# Side-chain replacements in an antibody Fv modelled against PhoP

The starting design was an antibody Fv placed against a largely helical face of PhoP, a two-component response regulator of alkaline phosphatase synthesis from Flavobacteriaceae. All structures and outcomes came from computation rather than experiment.

Target sequence: MGKKILVVDDDPFLGEMIKDMLEWYEYDIVLSKTACDTVENSISNNVDLIILDKLISGTDGTEVCQWIRGNDETNAIPILMMTAMHEAREVCLEAGATDFISKPFEMEAFVTAVKNLTE

Starting design: VH: QVQLVQSGAEVKKPGSSVKVSCKASGGIFSDDIYIWVRQAPGQGLEWMGRILVIFDTTNYAQKFQGRVTITADKSTTTAYMELSSLRSEDTAVYYCARLTFSMSPFQRYDWGQGTLVTVSS VL: DIQMTQSPSTLSASVGDRVTITCRASQSIDNYLAWYQQKPGKAPKLLIYKASNLQSGVPSRFSGSGSGTEFTLTISSLQPDDFATYYCQQSNYKTSTFGQGTKLEIK

Backbone model:
């Protein structure tokens, strides 16, 4: 049984491509376009990893990190943050992200980051 | 910088096939999506299909399903479109275009110069 | 396949005019719509992506709006270089459809 990953990204092009790519590597993917239900989706789907865009329809992904870390049922779930910000590492990690990847990214680097966080 | 160079014009007879090439330079060929679009004389743009190179997965417009085959060769960084059972209404300029995967924040198309295929008896 | 319907098919206008071209999708496509300009003998040129974002290098007189099923391209003050054919395009990473085109002609 593959690890379950919640992908939170409102871009229907990138989100669907990430879903198909990770499913090819035998992960089980839940794709969400909205930020506000991330904690609920994480619990209800028993996710092993959250992949989170830094900007989700006007919501800052760092706020979502804080929501996840503030909930006893989700606070230990690894978070991979995707950002276009070239200087975002410290901001993401301070907000509670486990790791981050800068856009644009190569497919191999993205898959490696996911594998590192899911063991 | 990615550039797309297509094969030269062709004249074909009805019932035959044509295979148009699209040579890519720059970028990472395997991470990209290549699309094929055609335009008959005096008509609009018509999306034919696409390939995601890394997985060799294709999707075709319903109109072309069964007649079009899109392929890619990673070793030569070249995409191909083959259209079979040609008819006179297949006379068109055929374009390839590249969509860069994972480039954010914006979707972009780079276009080839076009290939005229003329189908006549 | 999602159908894209443009209107008008042909538009006659003068330099300096404000023009609006519309595009309607057969089902909701959120904001995943692009606008292209094409001149005879040339490949299409991207103007607007994700309904309203101006492509780099495109003059600011071009703008796009809309979401769901109805979209508009606006040229605020028409220039001689703007006489061309315009296409909308729905796209996701798997499939795409173009509108039939709008030819913008000098009046």
């Amino acid at each position: 049984m593959g690890k379950k990953i919640l992908v939170v990204d409102d871009d229907p092009f990138l989100g669907e491509m990430i879903k198909d790519m990770l499913e090819w590597y035998e992960y089980d993917i839940v794709l969400s376009k909205t930020a506000c239900d991330t904690v609920e989706n994480s619990i209800s789907n028993n996710v092993d990893l959250i992949i989170l865009d830094k900007l989700i329809s006007g919501t800052d992904g760092t706020e979502v990190c804080q929501w996840i870390r503030g909930n006893d049922e989700t606070n230990a779930i690894p978070i991979l943050m995707m950002t276009a910000m070239h200087e975002a590492r410290e901001v993401c990690l301070e907000a509670g992200a486990t790791d981050f990847i800068s856009k644009p990214f190569e497919m191999e680097a993205f898959v490696t980051a996911v594998k590192n966080l899911t063991e | 910088q990615v550039q797309l160079v297509q094969s030269g014009a062709e004249v074909k007879k009805p019932g035959s096939s044509v295979k148009v090439s699209c040579k890519a330079s720059g970028g990472i060929f395997s991470d990209d999506i290549y699309i094929w679009v055609r335009q008959a004389p005096g008509q609009g743009l018509e999306w034919m299909g696409r390939i995601l190179v890394i997985f060799d997965t294709t999707n075709y417009a319903q109109k072309f399903q069964g007649r079009v085959t899109i392929t890619a060769d990673k070793s030569t960084t070249t995409a191909y479109m083959e259209l079979s059972s040609l008819r006179s209404e297949d006379t068109a300029v055929y374009y390839c275009a590249r969509l860069t995967f994972s480039m954010s924040p914006f979707q972009r198309y780079d276009w080839g110069q076009g290939t005229l295929v003329t189908v006549s008896s | 396949d999602i159908q894209m319907t443009q209107s008008p098919s042909t538009l006659s206008a003068s330099v300096g005019d404000r023009v609006t071209i519309t595009c309607r999708a057969s089902q909701s496509i959120d904001n995943y719509l692009a606008w292209y300009q094409q001149k005879p003998g040339k490949a299409p040129k991207l103007l607007i992506y994700k309904a309203s974002n101006l492509q780099s290098g495109v003059p600011s007189r071009f703008s796009g709006s809309g979401s769901g099923t109805e979209f508009t391209l606006t040229i605020s003050s028409l220039q001689p270089d703007d006489f061309a054919t315009y296409y909308c395009q729905q796209s996701n990473y798997k499939t795409s459809t173009f509108g039939q085109g709008t030819k913008l002609e000098i009046k």

Numbering is sequential along each chain, and binder residues are marked VH or VL. VH I33, F55, L99 and F101 covered a hydrophobic patch formed by target F13, M17, M21 and W24, while VH D31 and S102 hydrogen-bonded to the target backbone at M107 and F105, respectively. VL Y93 and K94 met target D20. Each mutant was compared with its parent sequence, the best design up to that point.

## VH F55→Y, F101→W and S104→G

VH F55 lay against target M21 and W24, VH F101 against target M17, M21 and M107, and VH S104 had no stable contact. Relative to the parent sequence, the replacements were predicted to disfavor complex formation and were dropped. No reliable pose emerged; the enlarged rings may have crowded the methionines.

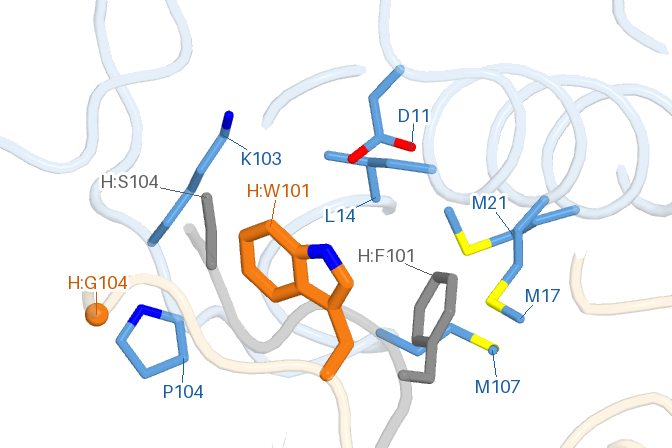
VH F101→W and S104→G overlaid on the parent pose near target M17, M21 and M107, with old side chains gray, new ones orange and target residues blue. Dashes in these pictures mark polar contacts in a single prediction; the text goes by what most predictions agree on, which may be fewer bonds.

## VL N92→L and K94→Y

VL N92 grazed target F13, and VL K94 formed a salt bridge with target D20. Bearing both replacements, the binder was expected to bind less strongly, so the parent was retained. The mutant could not be placed with confidence, leaving the cause unclear.

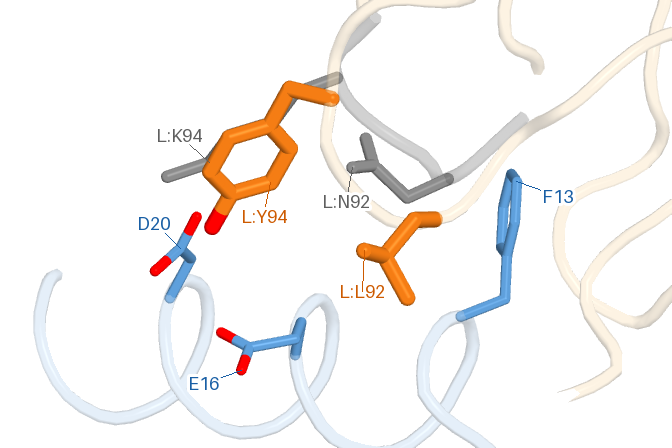
VL N92→L and K94→Y overlaid on the parent pose beside target F13, E16 and D20.

## VH F55→V, M103→E and F106→Y

VH F55 contacted target M21 and W24, VH M103 rested on target P104, and VH F106 had no steady partner. This mutant ended up binding better in the model and became the parent sequence.

VH V55 kept both contacts and added a backbone hydrogen bond to target W24. VH E103 lost contact, but VH Y106 settled against target D11, F13 and L14, a partly polar patch that plausibly suited tyrosine. VH R50 gained a salt bridge and VH T57 a hydrogen bond to target D20. Together these gains apparently outweighed some lost methionine packing and the loss of the VH S102 hydrogen bond.

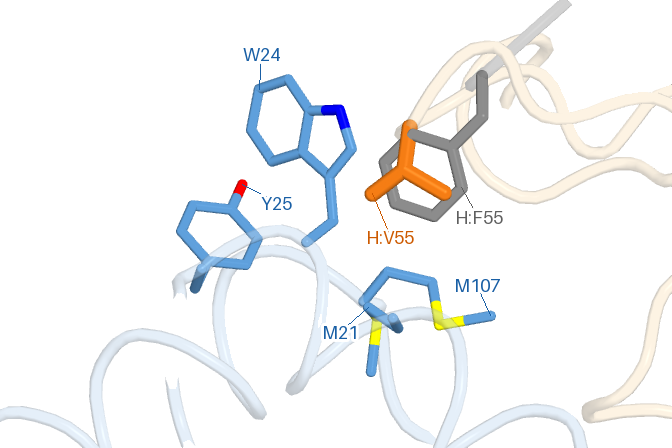
VH F55→V beside target M21, W24 and Y25.

## VH Y106→L and VL Y93→L

VH Y106 covered target D11, F13 and L14; VL Y93 spanned target F13, E16, M17 and D20, hydrogen-bonding to the last. Versus the parent sequence, the mutant was predicted to bind far worse and was discarded. Its pose was uncertain, but leucine could offer neither a flat ring nor a hydroxyl.

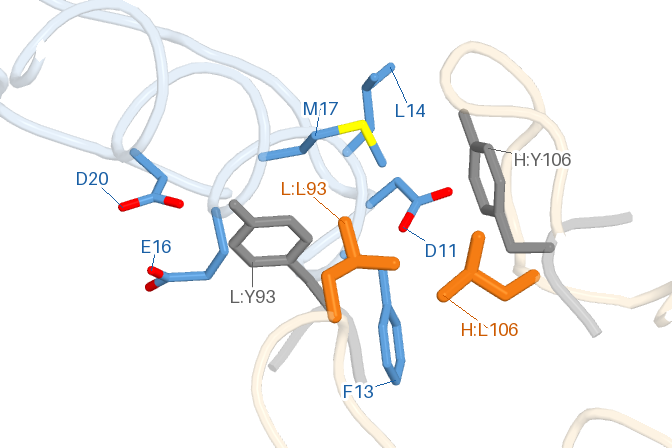
VH Y106→L and VL Y93→L around target F13, L14 and D20.

## VH I28→K and VL Y93→N

VH I28 leaned on target E106, while VL Y93 reached from target F13 to D20. In the model, these replacements strongly disfavored complex formation, and neither was kept. No dependable pose was found. Asparagine, although polar, was probably too short to substitute for tyrosine.

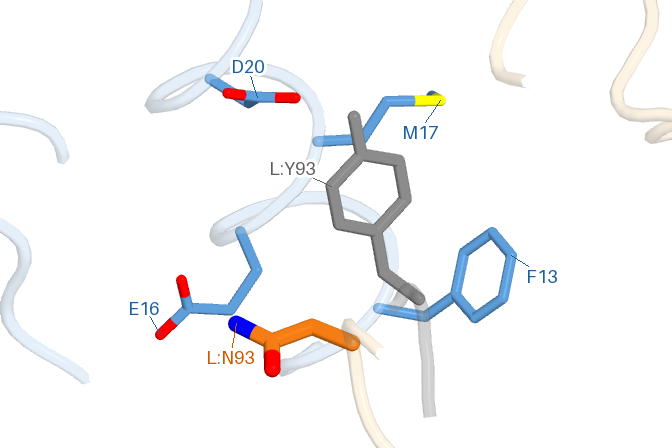
VL Y93→N overlaid on the parent pose near target F13, M17 and D20.

## VH S102→A, VH Y106→M and VL Y93→N

VH S102 touched target P104, and both tyrosines contacted target F13. With these replacements, the binder was computed to bind much less strongly and was set aside. Its placement was unresolved, though lost aromatic packing was again a plausible cause.

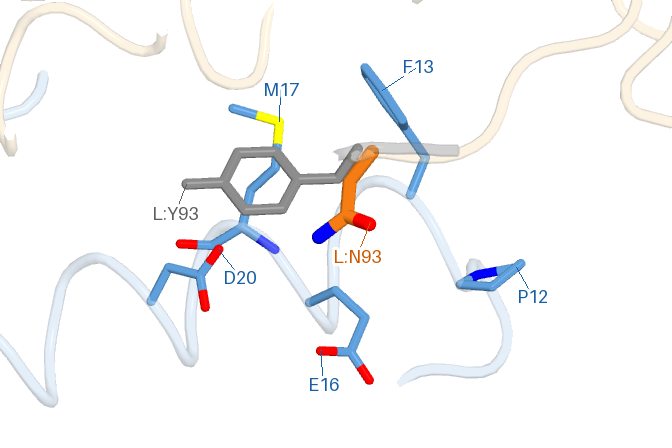
VL Y93→N near target F13, E16 and D20.

## VH T57→S and VL K94→Y

VH T57 hydrogen-bonded to target D20, whereas VL K94 no longer had a stable contact. The mutant came out binding better in the prediction and was carried forward.

VH S57 preserved the hydrogen bond, and VL Y94 both packed against and hydrogen-bonded to target E16. The earlier mutant containing VL K94→Y may have suffered from its accompanying replacement, or because the lysine then still had a salt bridge to lose.

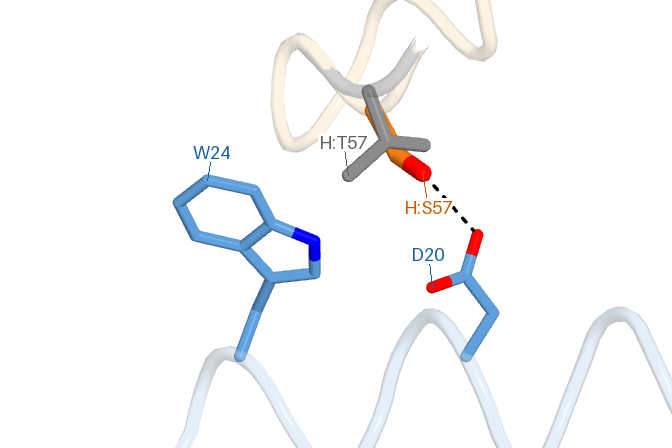
VH T57→S beside target D20 and W24.

## VH D31→W, VH P105→V and VL Y94→N

VH D31 contacted target E106 and hydrogen-bonded to the target M107 backbone, VH P105 had no steady partner, and VL Y94 engaged target E16. Against the parent sequence, predicted binding was far worse, and the mutant was rejected.

VH W31 reached target M17, M21 and F105, and VH V105 met target K103. However, the pose shifted: VL N94 only brushed target E16, VH I28 left target E106, and VH Y106 left target F13. The new packing seemingly came at the expense of established contacts.

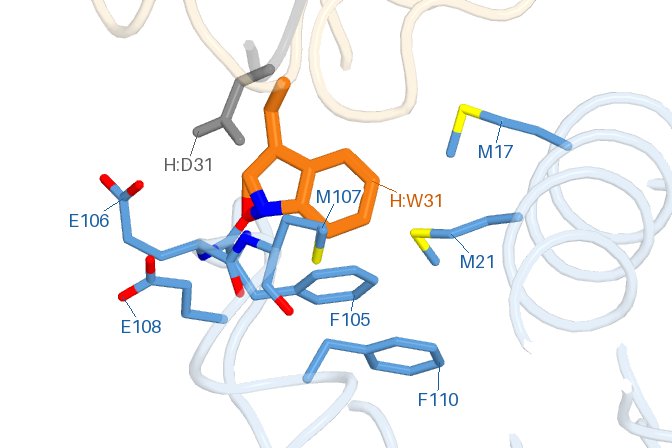
VH D31→W among target M17, M21, F105 and M107.

## VH S104→E and P105→H

Neither VH S104 nor VH P105 touched the target consistently. Relative to the parent sequence, the replacements were predicted to favor complex formation, and both were adopted. The new residues also lacked stable partners, so contacts did not explain the gain.

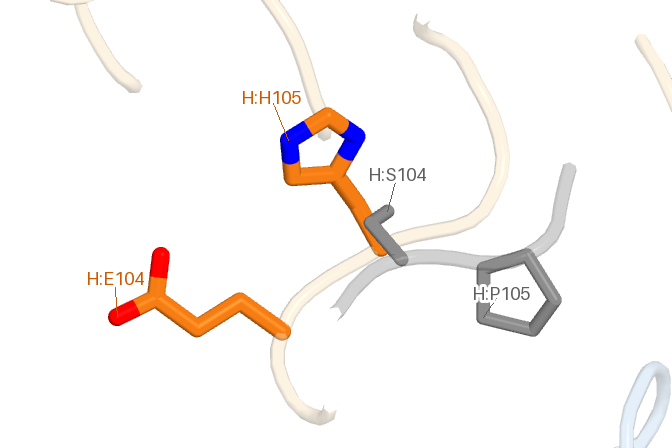
VH S104→E and P105→H, with the parent overlaid on the new pose and no target residue close enough to draw.

## VH L52→R and V55→W

VH L52 lightly touched target M17, D20 and M21, and VH V55 sat against target M21, W24 and Y25. Carrying both replacements, the binder was expected to bind much less strongly and was not retained. No reliable pose resulted; added bulk and charge may have fitted poorly against this mostly hydrophobic surface.

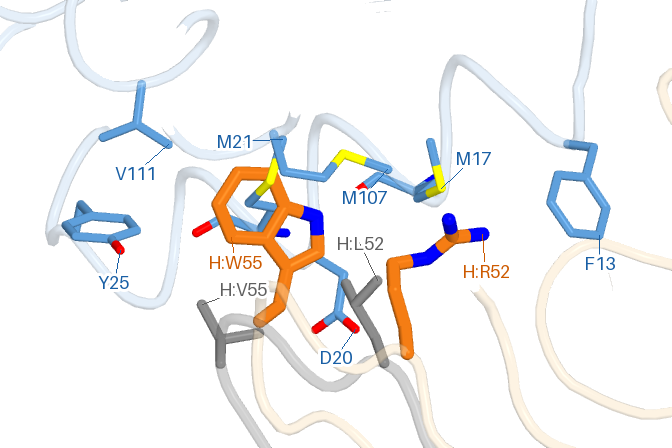
VH L52→R and V55→W overlaid on the parent pose near target M17, D20, M21 and Y25.

## VH V55→F, VH E103→P and VL Y94→K

VH V55 contacted target M21, W24 and Y25, VH E103 now touched target A84, and VL Y94 held target E16. The mutant ended up with far worse computed binding, and the parent stood.

The pose was different, with VH F55 against target M1, Y25, Y27 and K115, VH P103 on target M17, and VL K94 unpartnered. The larger ring or a proline-constrained loop may have been incompatible with the previous arrangement.

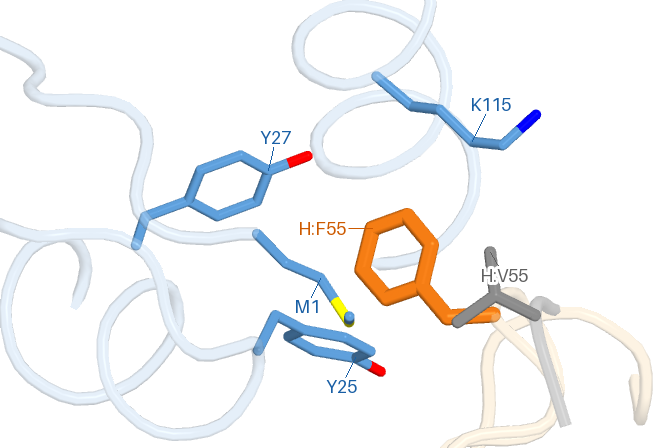
VH V55→F near target M1, Y25, Y27 and K115, with the parent overlaid on the new pose.

## VH Y106→P and VL Y94→V

VH Y106 lay on target D11, F13 and L14, and VL Y94 on target E16. Versus the parent sequence, the mutant was modelled as binding far worse and was dropped. It had no trustworthy pose, perhaps because neither small side chain could reproduce tyrosine's reach.

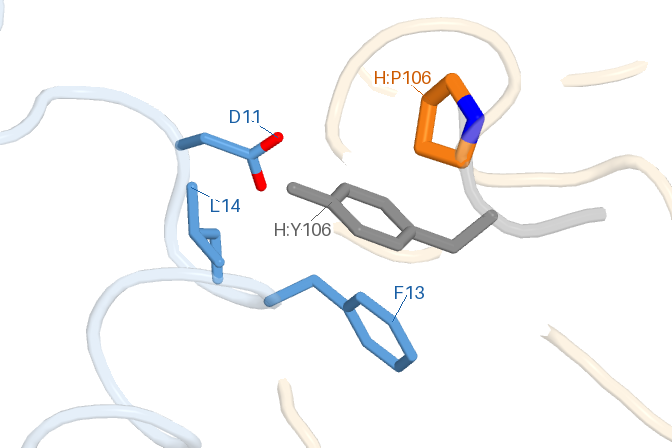
VH Y106→P beside target D11, F13 and L14.

## VH D56→G and T100→S

VH D56 skimmed target W24, and VH T100 had no stable contact. The replacements were computed to favor complex formation and entered the parent sequence.

Neither new residue held the target, but VH L52 gained packing on target M17 and VH E104 formed a salt bridge with target K103, while VH V55 lost target M21. The smaller residues may have acted indirectly by letting the loops resettle.

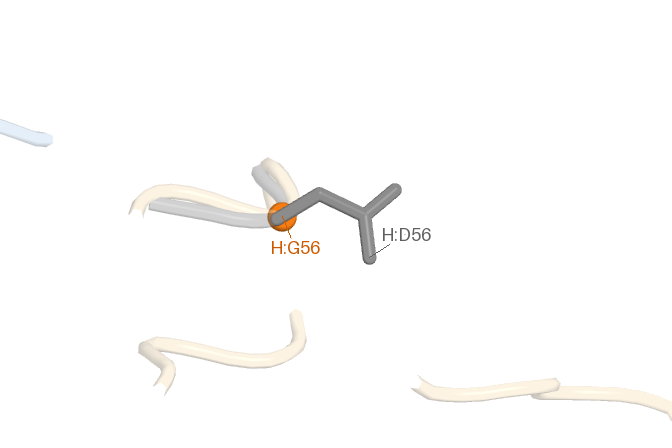
VH D56→G, with no target residue near enough to show.

## VH D31→S and V55→M

VH D31 hydrogen-bonded to the target M107 backbone, although close to the like charge of target E106; VH V55 contacted target W24 and Y25. Bearing these replacements, the binder was predicted to bind much less strongly and was discarded.

VH S31 scarcely reached the target, and VH M55 lay across target D20, M21 and W24. VH R50 lost its salt bridge, and VH L52 exchanged target M17 and M21 for M107. Removing the charge repulsion and gaining a hydrogen bond from VL Y32 to target D11 apparently did not compensate.

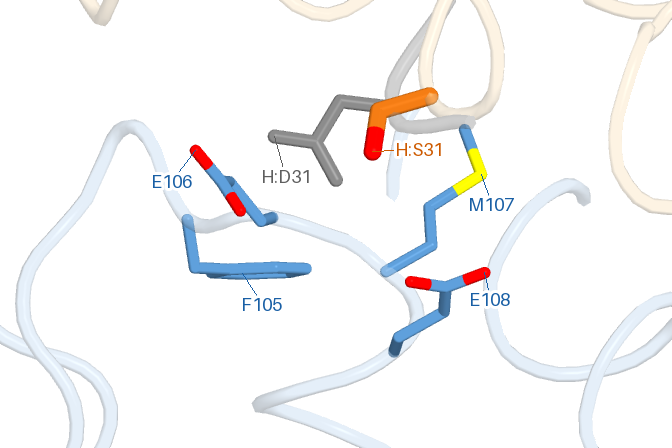
VH D31→S near target E106 and M107.

## The final design and what PhoP favors

The best design combined VH F55→V, D56→G, T57→S, T100→S, M103→E, S104→E, P105→H and F106→Y with VL K94→Y. It was predicted to bind far better than the starting design.

Final design: VH: QVQLVQSGAEVKKPGSSVKVSCKASGGIFSDDIYIWVRQAPGQGLEWMGRILVIVGSTNYAQKFQGRVTITADKSTTTAYMELSSLRSEDTAVYYCARLSFSEEHYQRYDWGQGTLVTVSS VL: DIQMTQSPSTLSASVGDRVTITCRASQSIDNYLAWYQQKPGKAPKLLIYKASNLQSGVPSRFSGSGSGTEFTLTISSLQPDDFATYYCQQSNYYTSTFGQGTKLEIK

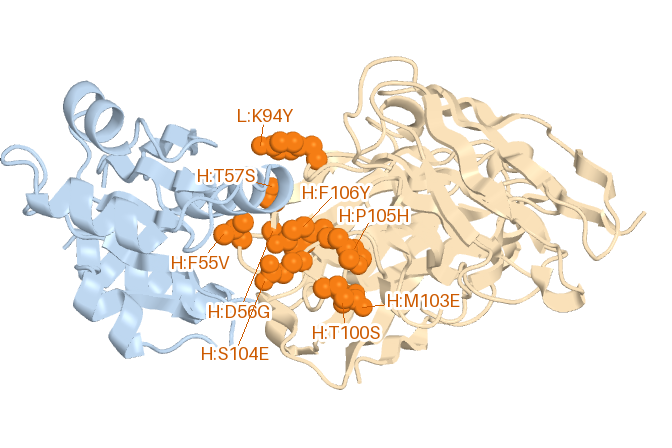
The whole final complex, with the target pale blue, the binder pale orange and side chains that differ from the start as orange spheres.

No replacement was tested alone, so individual preferences remained inferences. The predictions favored tyrosines at VH 106, VL 93 and VL 94, supplying rings and hydroxyls around target F13 and its acidic neighbors. They also favored hydrophobic VH L52, I54 and F101 over the target methionines, and a compact valine at VH 55 against target W24 and Y25. Polar anchors completed the interface: VH R50 and S57 at target D20, VH E104 at target K103, and VH D31 at the target M107 backbone.

The predictions disfavored mutants that removed those tyrosines, enlarged VH 55, put arginine at VH 52 or replaced VH D31, even when new contacts formed.